Researcher: A phenylalanine one residue from the end of the chain marks this site on a Methylobacillus integrase, shown here as what may be a single domain. The binder is a nanobody, numbered sequentially along its chain.

Target: MKSLNIQPFTAGRYLITPISHSNGNGRYTASLSIRSGQGTSTHCRIVSFAREFISREKALNHAATQGQVWLKNPQAFA

Starting nanobody: QVQLVESGGGLVQAGDSLRLSCAASGRTSRIKELGWFRQAPGKERERVASIDVSSGGTDYADSVKGRFTISRDNAKRTLYLQMNTLKPEDTAVYYCAAFFFTGVYYWGQGTQVTVSS

Co-folded model of the target and the binder:
Amino acid sequence: MKSLNIQPFTAGRYLITPISHSNGNGRYTASLSIRSGQGTSTHCRIVSFAREFISREKALNHAATQGQVWLKNPQAFA
Amino acid sequence: QVQLVESGGGLVQAGDSLRLSCAASGRTSRIKELGWFRQAPGKERERVASIDVSSGGTDYADSVKGRFTISRDNAKRTLYLQMNTLKPEDTAVYYCAAFFFTGVYYWGQGTQVTVSS
Repeated sequence: MKSLNIQPFTAGRYLITPISHSNGNGRYTASLSIRSGQGTSTHCRIVSFAREFISREKALNHAATQGQVWLKNPQAFA
Repeated sequence: QVQLVESGGGLVQAGDSLRLSCAASGRTSRIKELGWFRQAPGKERERVASIDVSSGGTDYADSVKGRFTISRDNAKRTLYLQMNTLKPEDTAVYYCAAFFFTGVYYWGQGTQVTVSS
């Protein structure tokens, strides 16, 4: 079984944090925090996926995978 | 590459009006839908209003119909929410969101609206 990295990870000037919240129906959301810059000159953007997940772990794995996709091609989401 | 910045929030009294603005910058050509969401403490984020970019069609949560109006100024790349007859129940952080044809939402940082009785 391959484990995906669901902890925050850095690549170049980016810090990418997978995020999941319960939506109150036993389903979970998946989001990414994408922080760029250093020190007090940072930008953060929040990106959410339209899909819901049956568990927090699945949501976080999806977000982490999508974070790696974004790093290779930041235009893939917009 | 897409950034959304909300403004216009504040503290007001029940019955007052507020107008929220959301400035969009970056690559906006593939936006399918723009919207306002809100999240009160201890509650789930809920959609307040949305506008379809191509058709101009709007949709509103039942709790705000007749009181809130979503609109946009394409030349300024700005989304608005006119909030009339505000109630304490409208107290929340209000978020601007862009939904792309890729199935992804981009979010602003949020602006606080507090309505006192």

How do they meet?

Modeller: The structures and binding effects are all a model's predictions, plausible guesses that have not been measured. The nanobody's CDR3 pairs, backbone to backbone, with the target strand running from R45 to F49 and with A50 just beyond. It also rests against that phenylalanine, F77, while CDR1 reaches the target's Q75 and terminal A78.

Researcher: What does T102G do in CDR3?

Modeller: It ranks lower, so the starting design remains the current lead. The threonine lies against the target's F77 and hydrogen bonds to its backbone. With glycine, the complex has no reliable placement. Losing a small polar side chain and loosening the loop could both contribute.

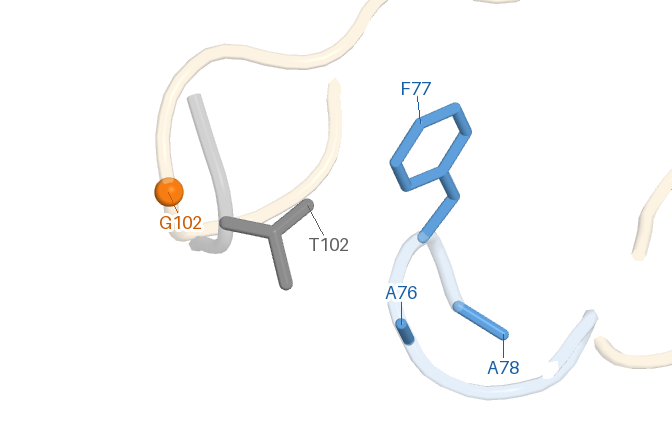
T102G near the target's A76, F77 and A78, with the old side chain gray, the new one orange and target residues blue. Dashes in these pictures mark polar contacts in a single prediction; the description keeps to bonds found in a majority of the models.

Researcher: And G103L, next door?

Modeller: The modelled interaction gets stronger, making this the current lead. Glycine and leucine form the same backbone hydrogen bond with the target's A50, so the contacts don't explain the gain. Leucine may restrict the backbone to shapes that suit the pairing.

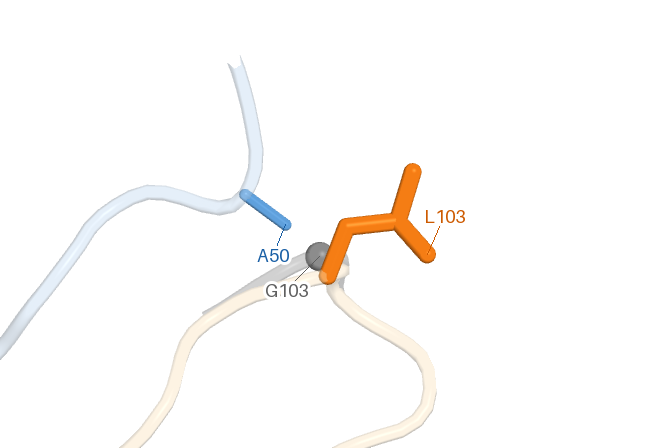
G103L beside the target's A50.

Researcher: How does F99V fare, earlier in CDR3?

Modeller: It scores far below the current lead. The phenylalanine sits against the target's A50, whose methyl group suits a nonpolar neighbour, and the valine variant has no trustworthy pose. Valine is also nonpolar, but it is short and branches next to the backbone, which may fit this loop poorly.

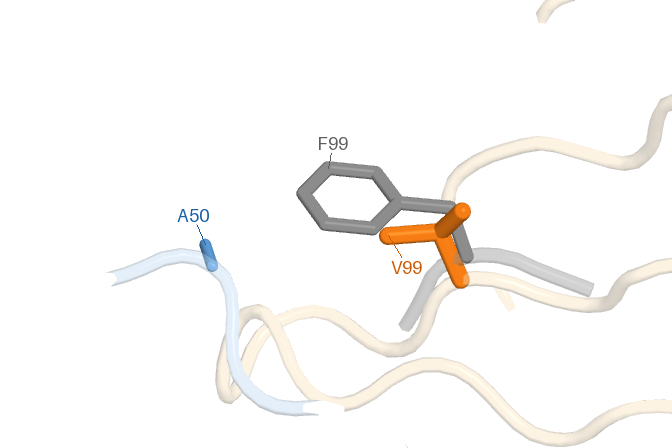
F99V with the target's A50.

Researcher: What about F100L?

Modeller: That is predicted to be very damaging. The binder's F100 covers the target's A78, and with leucine the model cannot settle on an arrangement. Hydrophobic character alone seems insufficient, perhaps because a broad, flat ring fits the end of the target chain more closely.

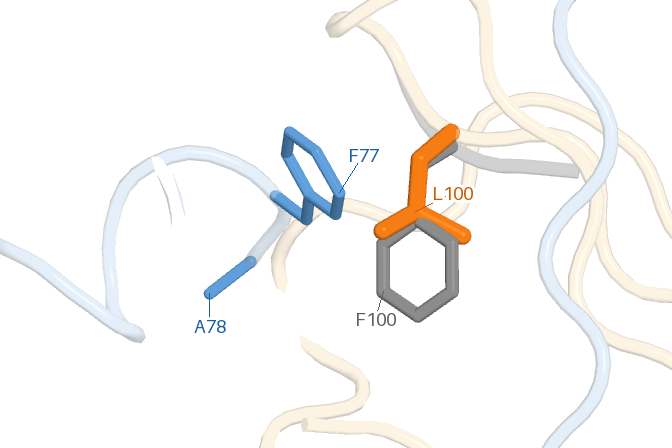
F100L near the target's F77 and A78.

Researcher: Take G57S/Y105W, in CDR2 and CDR3 respectively.

Modeller: The pair ranks higher and is carried forward. Binder position 57 makes no lasting target contact as glycine or serine. At 105, tryptophan keeps the backbone hydrogen bond that tyrosine makes with the target's S48. A larger ring might support that pairing, but the contacts are unchanged and neither edit can be credited alone.

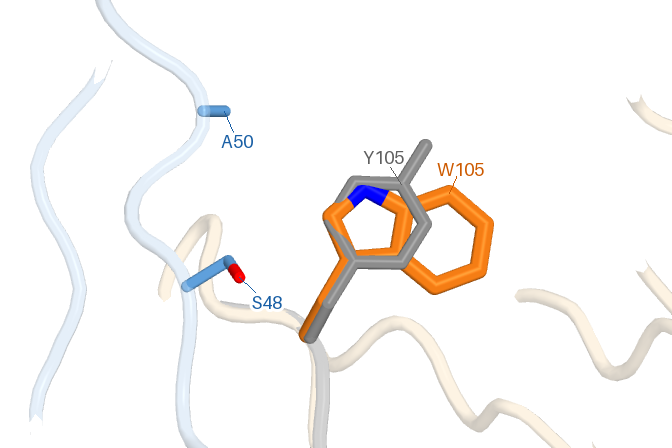
Y105W beside the target's S48 and A50.

Researcher: In CDR1, what follows from R30F?

Modeller: This candidate is predicted to bind much worse. In the current lead, the arginine hydrogen bonds to the backbone of the target's Q75 and A78 and leans on A78. A phenyl ring has no hydrogen bond donors, which may be why no dependable pose emerges.

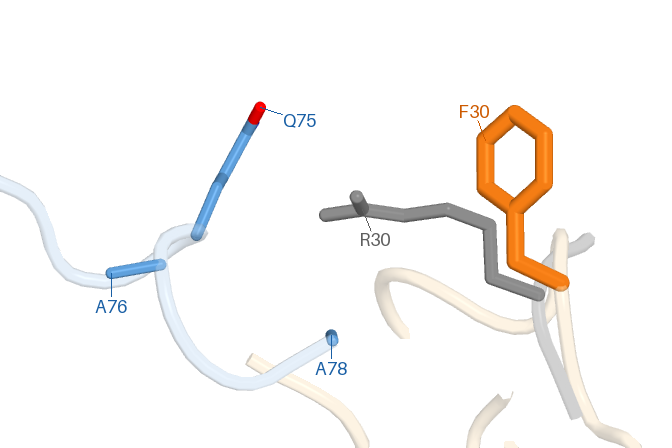
R30F laid onto the earlier design's pose, near the target's Q75, A76 and A78.

Researcher: Where does W105S rank?

Modeller: Far lower than the current lead. The tryptophan bonds to the target's S48 through its backbone, which serine could do in principle, yet the placement becomes uncertain. I infer that a large side chain helps hold or shield this stretch of CDR3.

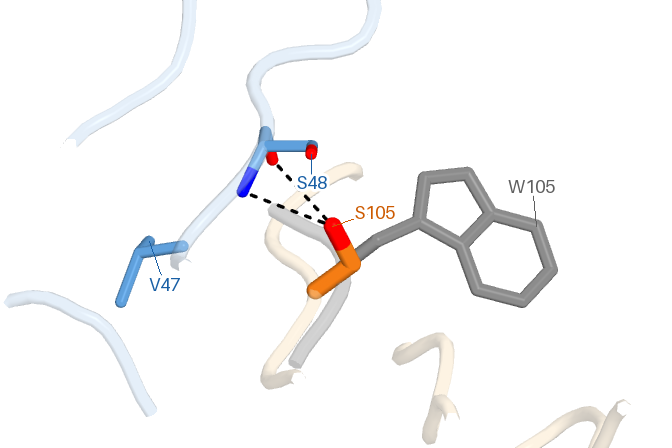
W105S alongside the target's V47 and S48.

Researcher: And F100A?

Modeller: The modelled interaction gets much weaker, with no convincing pose. Alanine leaves only a methyl group where the ring meets the target's A78. Taken with the leucine result, this suggests that the position needs phenylalanine's size or shape.

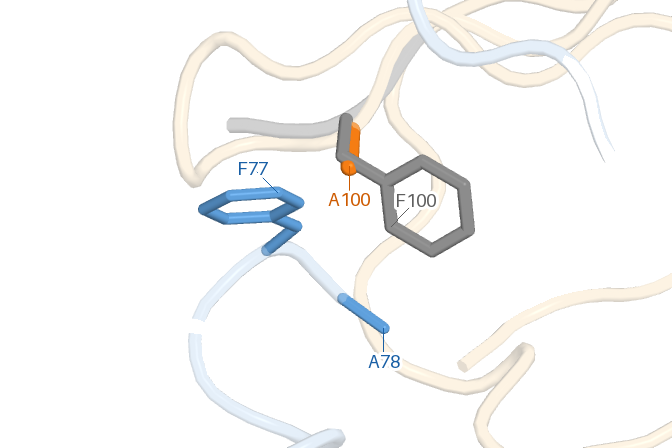
F100A placed on the earlier design's pose, with the target's F77 and A78.

Researcher: What happens with F99H?

Modeller: It scores well below the current lead. Histidine keeps a ring at the position facing the target's A50, but the complex is no longer placed with confidence. Its polar nitrogens may be costly in a nonpolar setting, and aromaticity by itself does not appear to be enough.

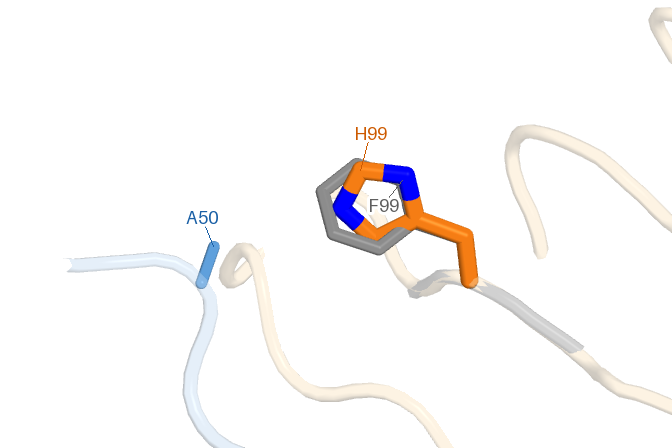
F99H overlaid on the earlier design's pose, next to the target's A50.

Researcher: How about R30Q?

Modeller: The predictions make it strongly damaging, and leave the pose unresolved. Glutamine can donate hydrogen bonds, but it is shorter than arginine and neutral. With phenylalanine also faring badly, the bonds to the target's Q75 and A78 backbone may depend on arginine's reach or positive charge.

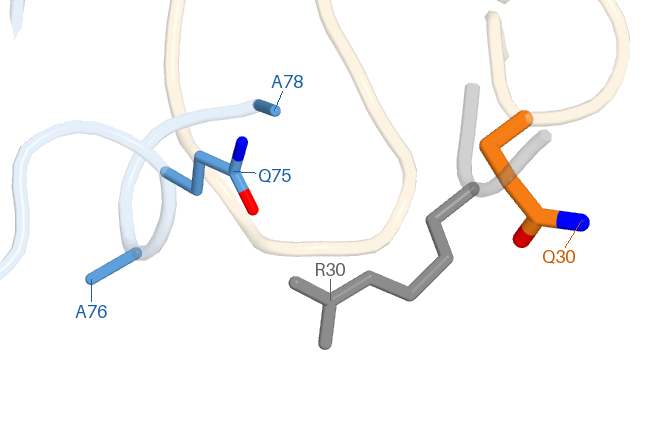
R30Q near the target's Q75, A76 and A78.

Researcher: What does R30F/W105I give?

Modeller: A candidate that ranks far lower and has no settled pose. It replaces both the arginine bonded to the target's tail and the tryptophan paired with the target's S48. R30F is already very damaging alone in the predictions, so this says little about isoleucine at 105.

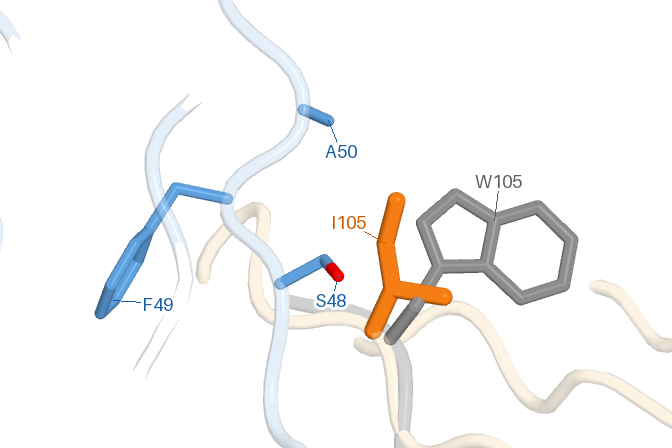
W105I beside the target's S48, F49 and A50.

Researcher: And F99L?

Modeller: It is predicted to be advantageous and becomes the current lead. Leucine only grazes the target's A50, where phenylalanine sits firmly, but the binder's W105 now lies against A50 and its Y106 gains contact with the target's R45 and A78. Meanwhile, the binder's Q1 leaves the target's R45 and W70, and its W107 loses a backbone bond to the target's I46.

Leucine may give its neighbours room to settle. Like phenylalanine, it is nonpolar and branches farther out than valine, which could explain why both do better than valine or histidine.

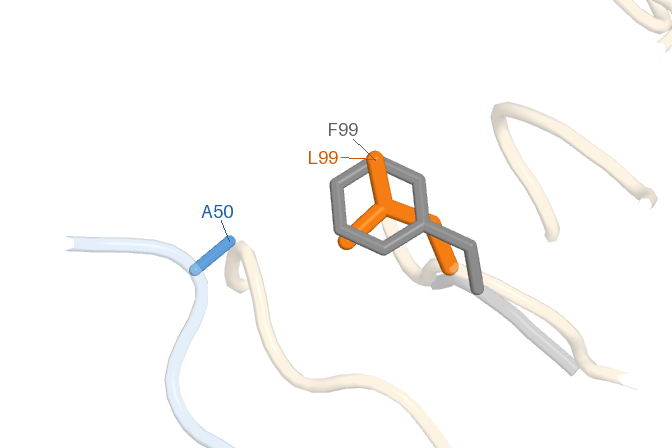
F99L with the target's A50.

Researcher: What does F101L change in CDR3?

Modeller: It is predicted to be tolerated, ranking about level, and is not carried forward. Neither side chain stays in contact with the target. Elsewhere, the binder's R27 stops resting on the target's Q75, and its Y106 on the target's A78, at no evident cost.

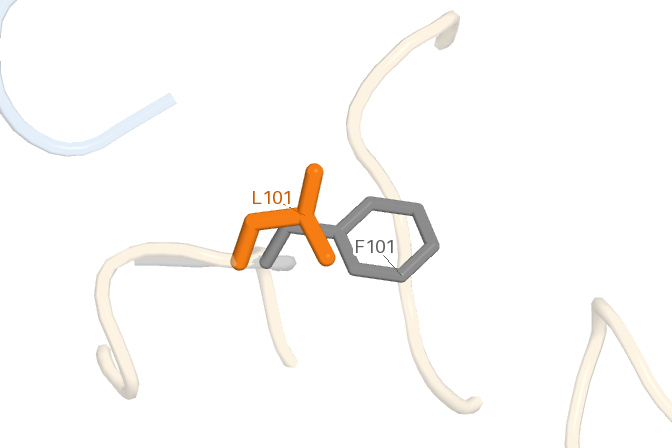
F101L, with no target residue near enough to be drawn.

Researcher: How does Y106Q do, at the end of that loop?

Modeller: The modelled interaction gets far weaker. The tyrosine spans the target's R45, V47, F77 and A78, bridging strand and tail, whereas the glutamine variant cannot be placed reliably. A flexible polar amide is probably a poor substitute for a ring on that largely nonpolar surface.

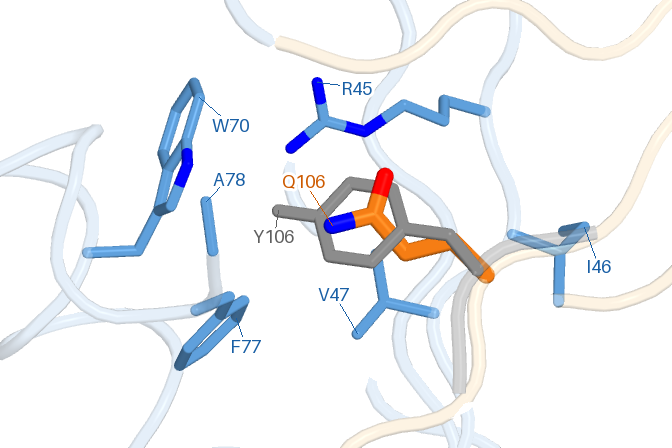
Y106Q among the target's R45, V47, F77 and A78.

Researcher: And the combination L103F/Y106Q?

Modeller: It is predicted to bind far worse, without a credible pose. The leucine pairs with the target's A50 through its backbone, and the tyrosine bridges strand and tail. Y106Q alone gives a similar drop, so we learn only that phenylalanine at 103 does not rescue it.

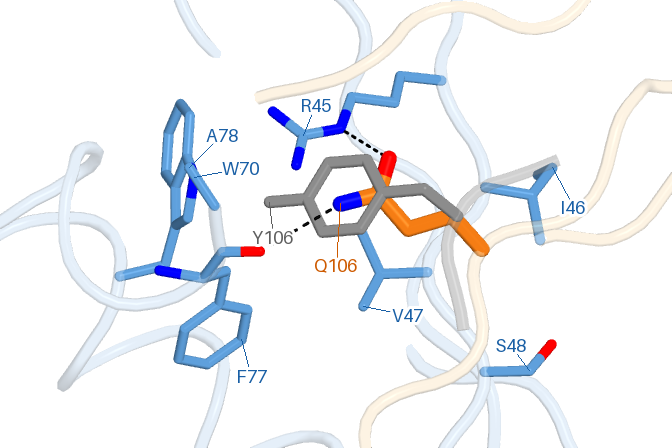
Y106Q in the double edit, near the target's R45, V47, F77 and A78.

Researcher: What comes of R27Y in CDR1?

Modeller: It scores above the current lead and takes its place. The arginine hydrogen bonds to the target's Q75 and lies against it, while tyrosine merely brushes the target's A78. The binder's S29 now packs against A78, and its R30 ceases to. CDR1 may be finding a better seat on the chain end, though the tyrosine's own contact hardly explains the gain.

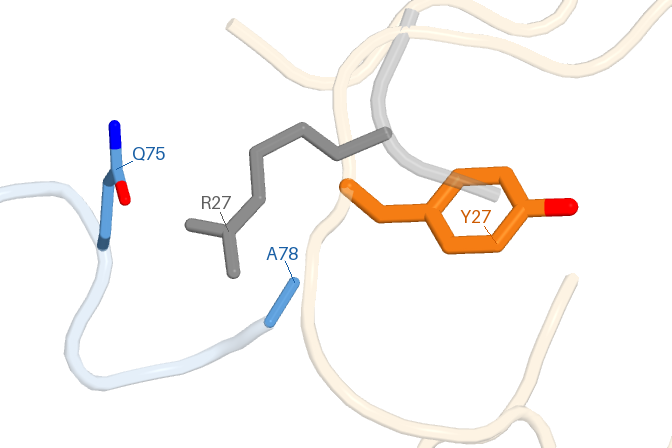
R27Y near the target's Q75 and A78.

Researcher: And V104L, in CDR3?

Modeller: It ranks much lower, so the current lead stands. The valine nestles among the target's V47, F49 and F77, and leucine leaves the pose in doubt. One extra carbon and a shifted branch may crowd this hydrophobic patch, and valine is also better suited to a strand-like backbone.

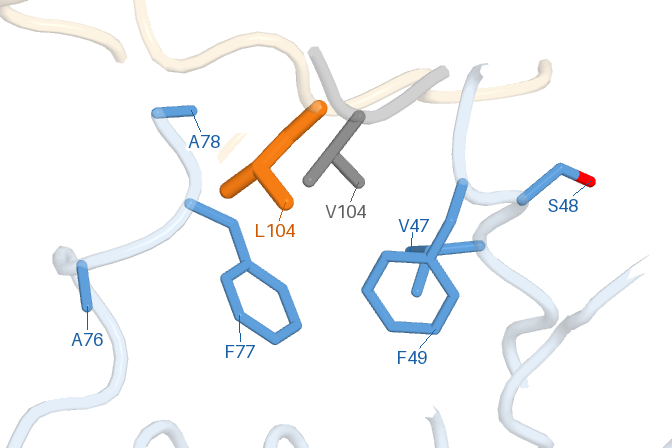
V104L superimposed on the earlier design's pose, among the target's V47, F49 and F77.

Researcher: Which design comes out best overall?

Modeller: The one carrying R27Y/G57S/F99L/G103L/Y105W. It ranks far higher than the start, although its predicted interface is only moderately confident.

Final nanobody: QVQLVESGGGLVQAGDSLRLSCAASGYTSRIKELGWFRQAPGKERERVASIDVSSGSTDYADSVKGRFTISRDNAKRTLYLQMNTLKPEDTAVYYCAALFFTLVWYWGQGTQVTVSS

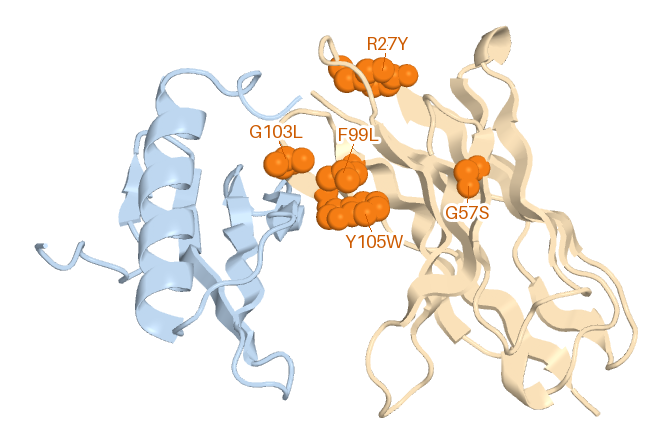
The final complex, with the target pale blue, the binder pale orange and the side chains that differ from the start as orange spheres.

Researcher: What does this target want from a binder?

Modeller: The predictions favor a CDR3 that pairs with the target's strand and covers the nonpolar surface between it and the tail. The binder's L103 and W105 make backbone bonds to the target's A50 and S48, and its framework W107 also bonds to S48. Leucine is preferred to glycine at 103, and a large aromatic to serine at 105.

For packing, they favor a compact valine at binder position 104 against the target's V47, F49 and F77, tyrosine at 106 across strand and tail, and phenylalanine at 100 over the target's A78. Threonine at 102 supplies both packing and a hydrogen bond at the target's F77. Leucine does best at 99, while 101 accepts phenylalanine or leucine.

In CDR1, tyrosine is favored at 27, with the binder's T28 and S29 bonding to the backbone of the target's A78. R30 seems worth keeping, although it is not among the final design's contacts and its replacements belong to an earlier lead.

The predictions argue against trimming the rings at binder positions 100, 105 and 106, enlarging 104 to leucine, putting glycine at 102, or using valine or histidine at 99.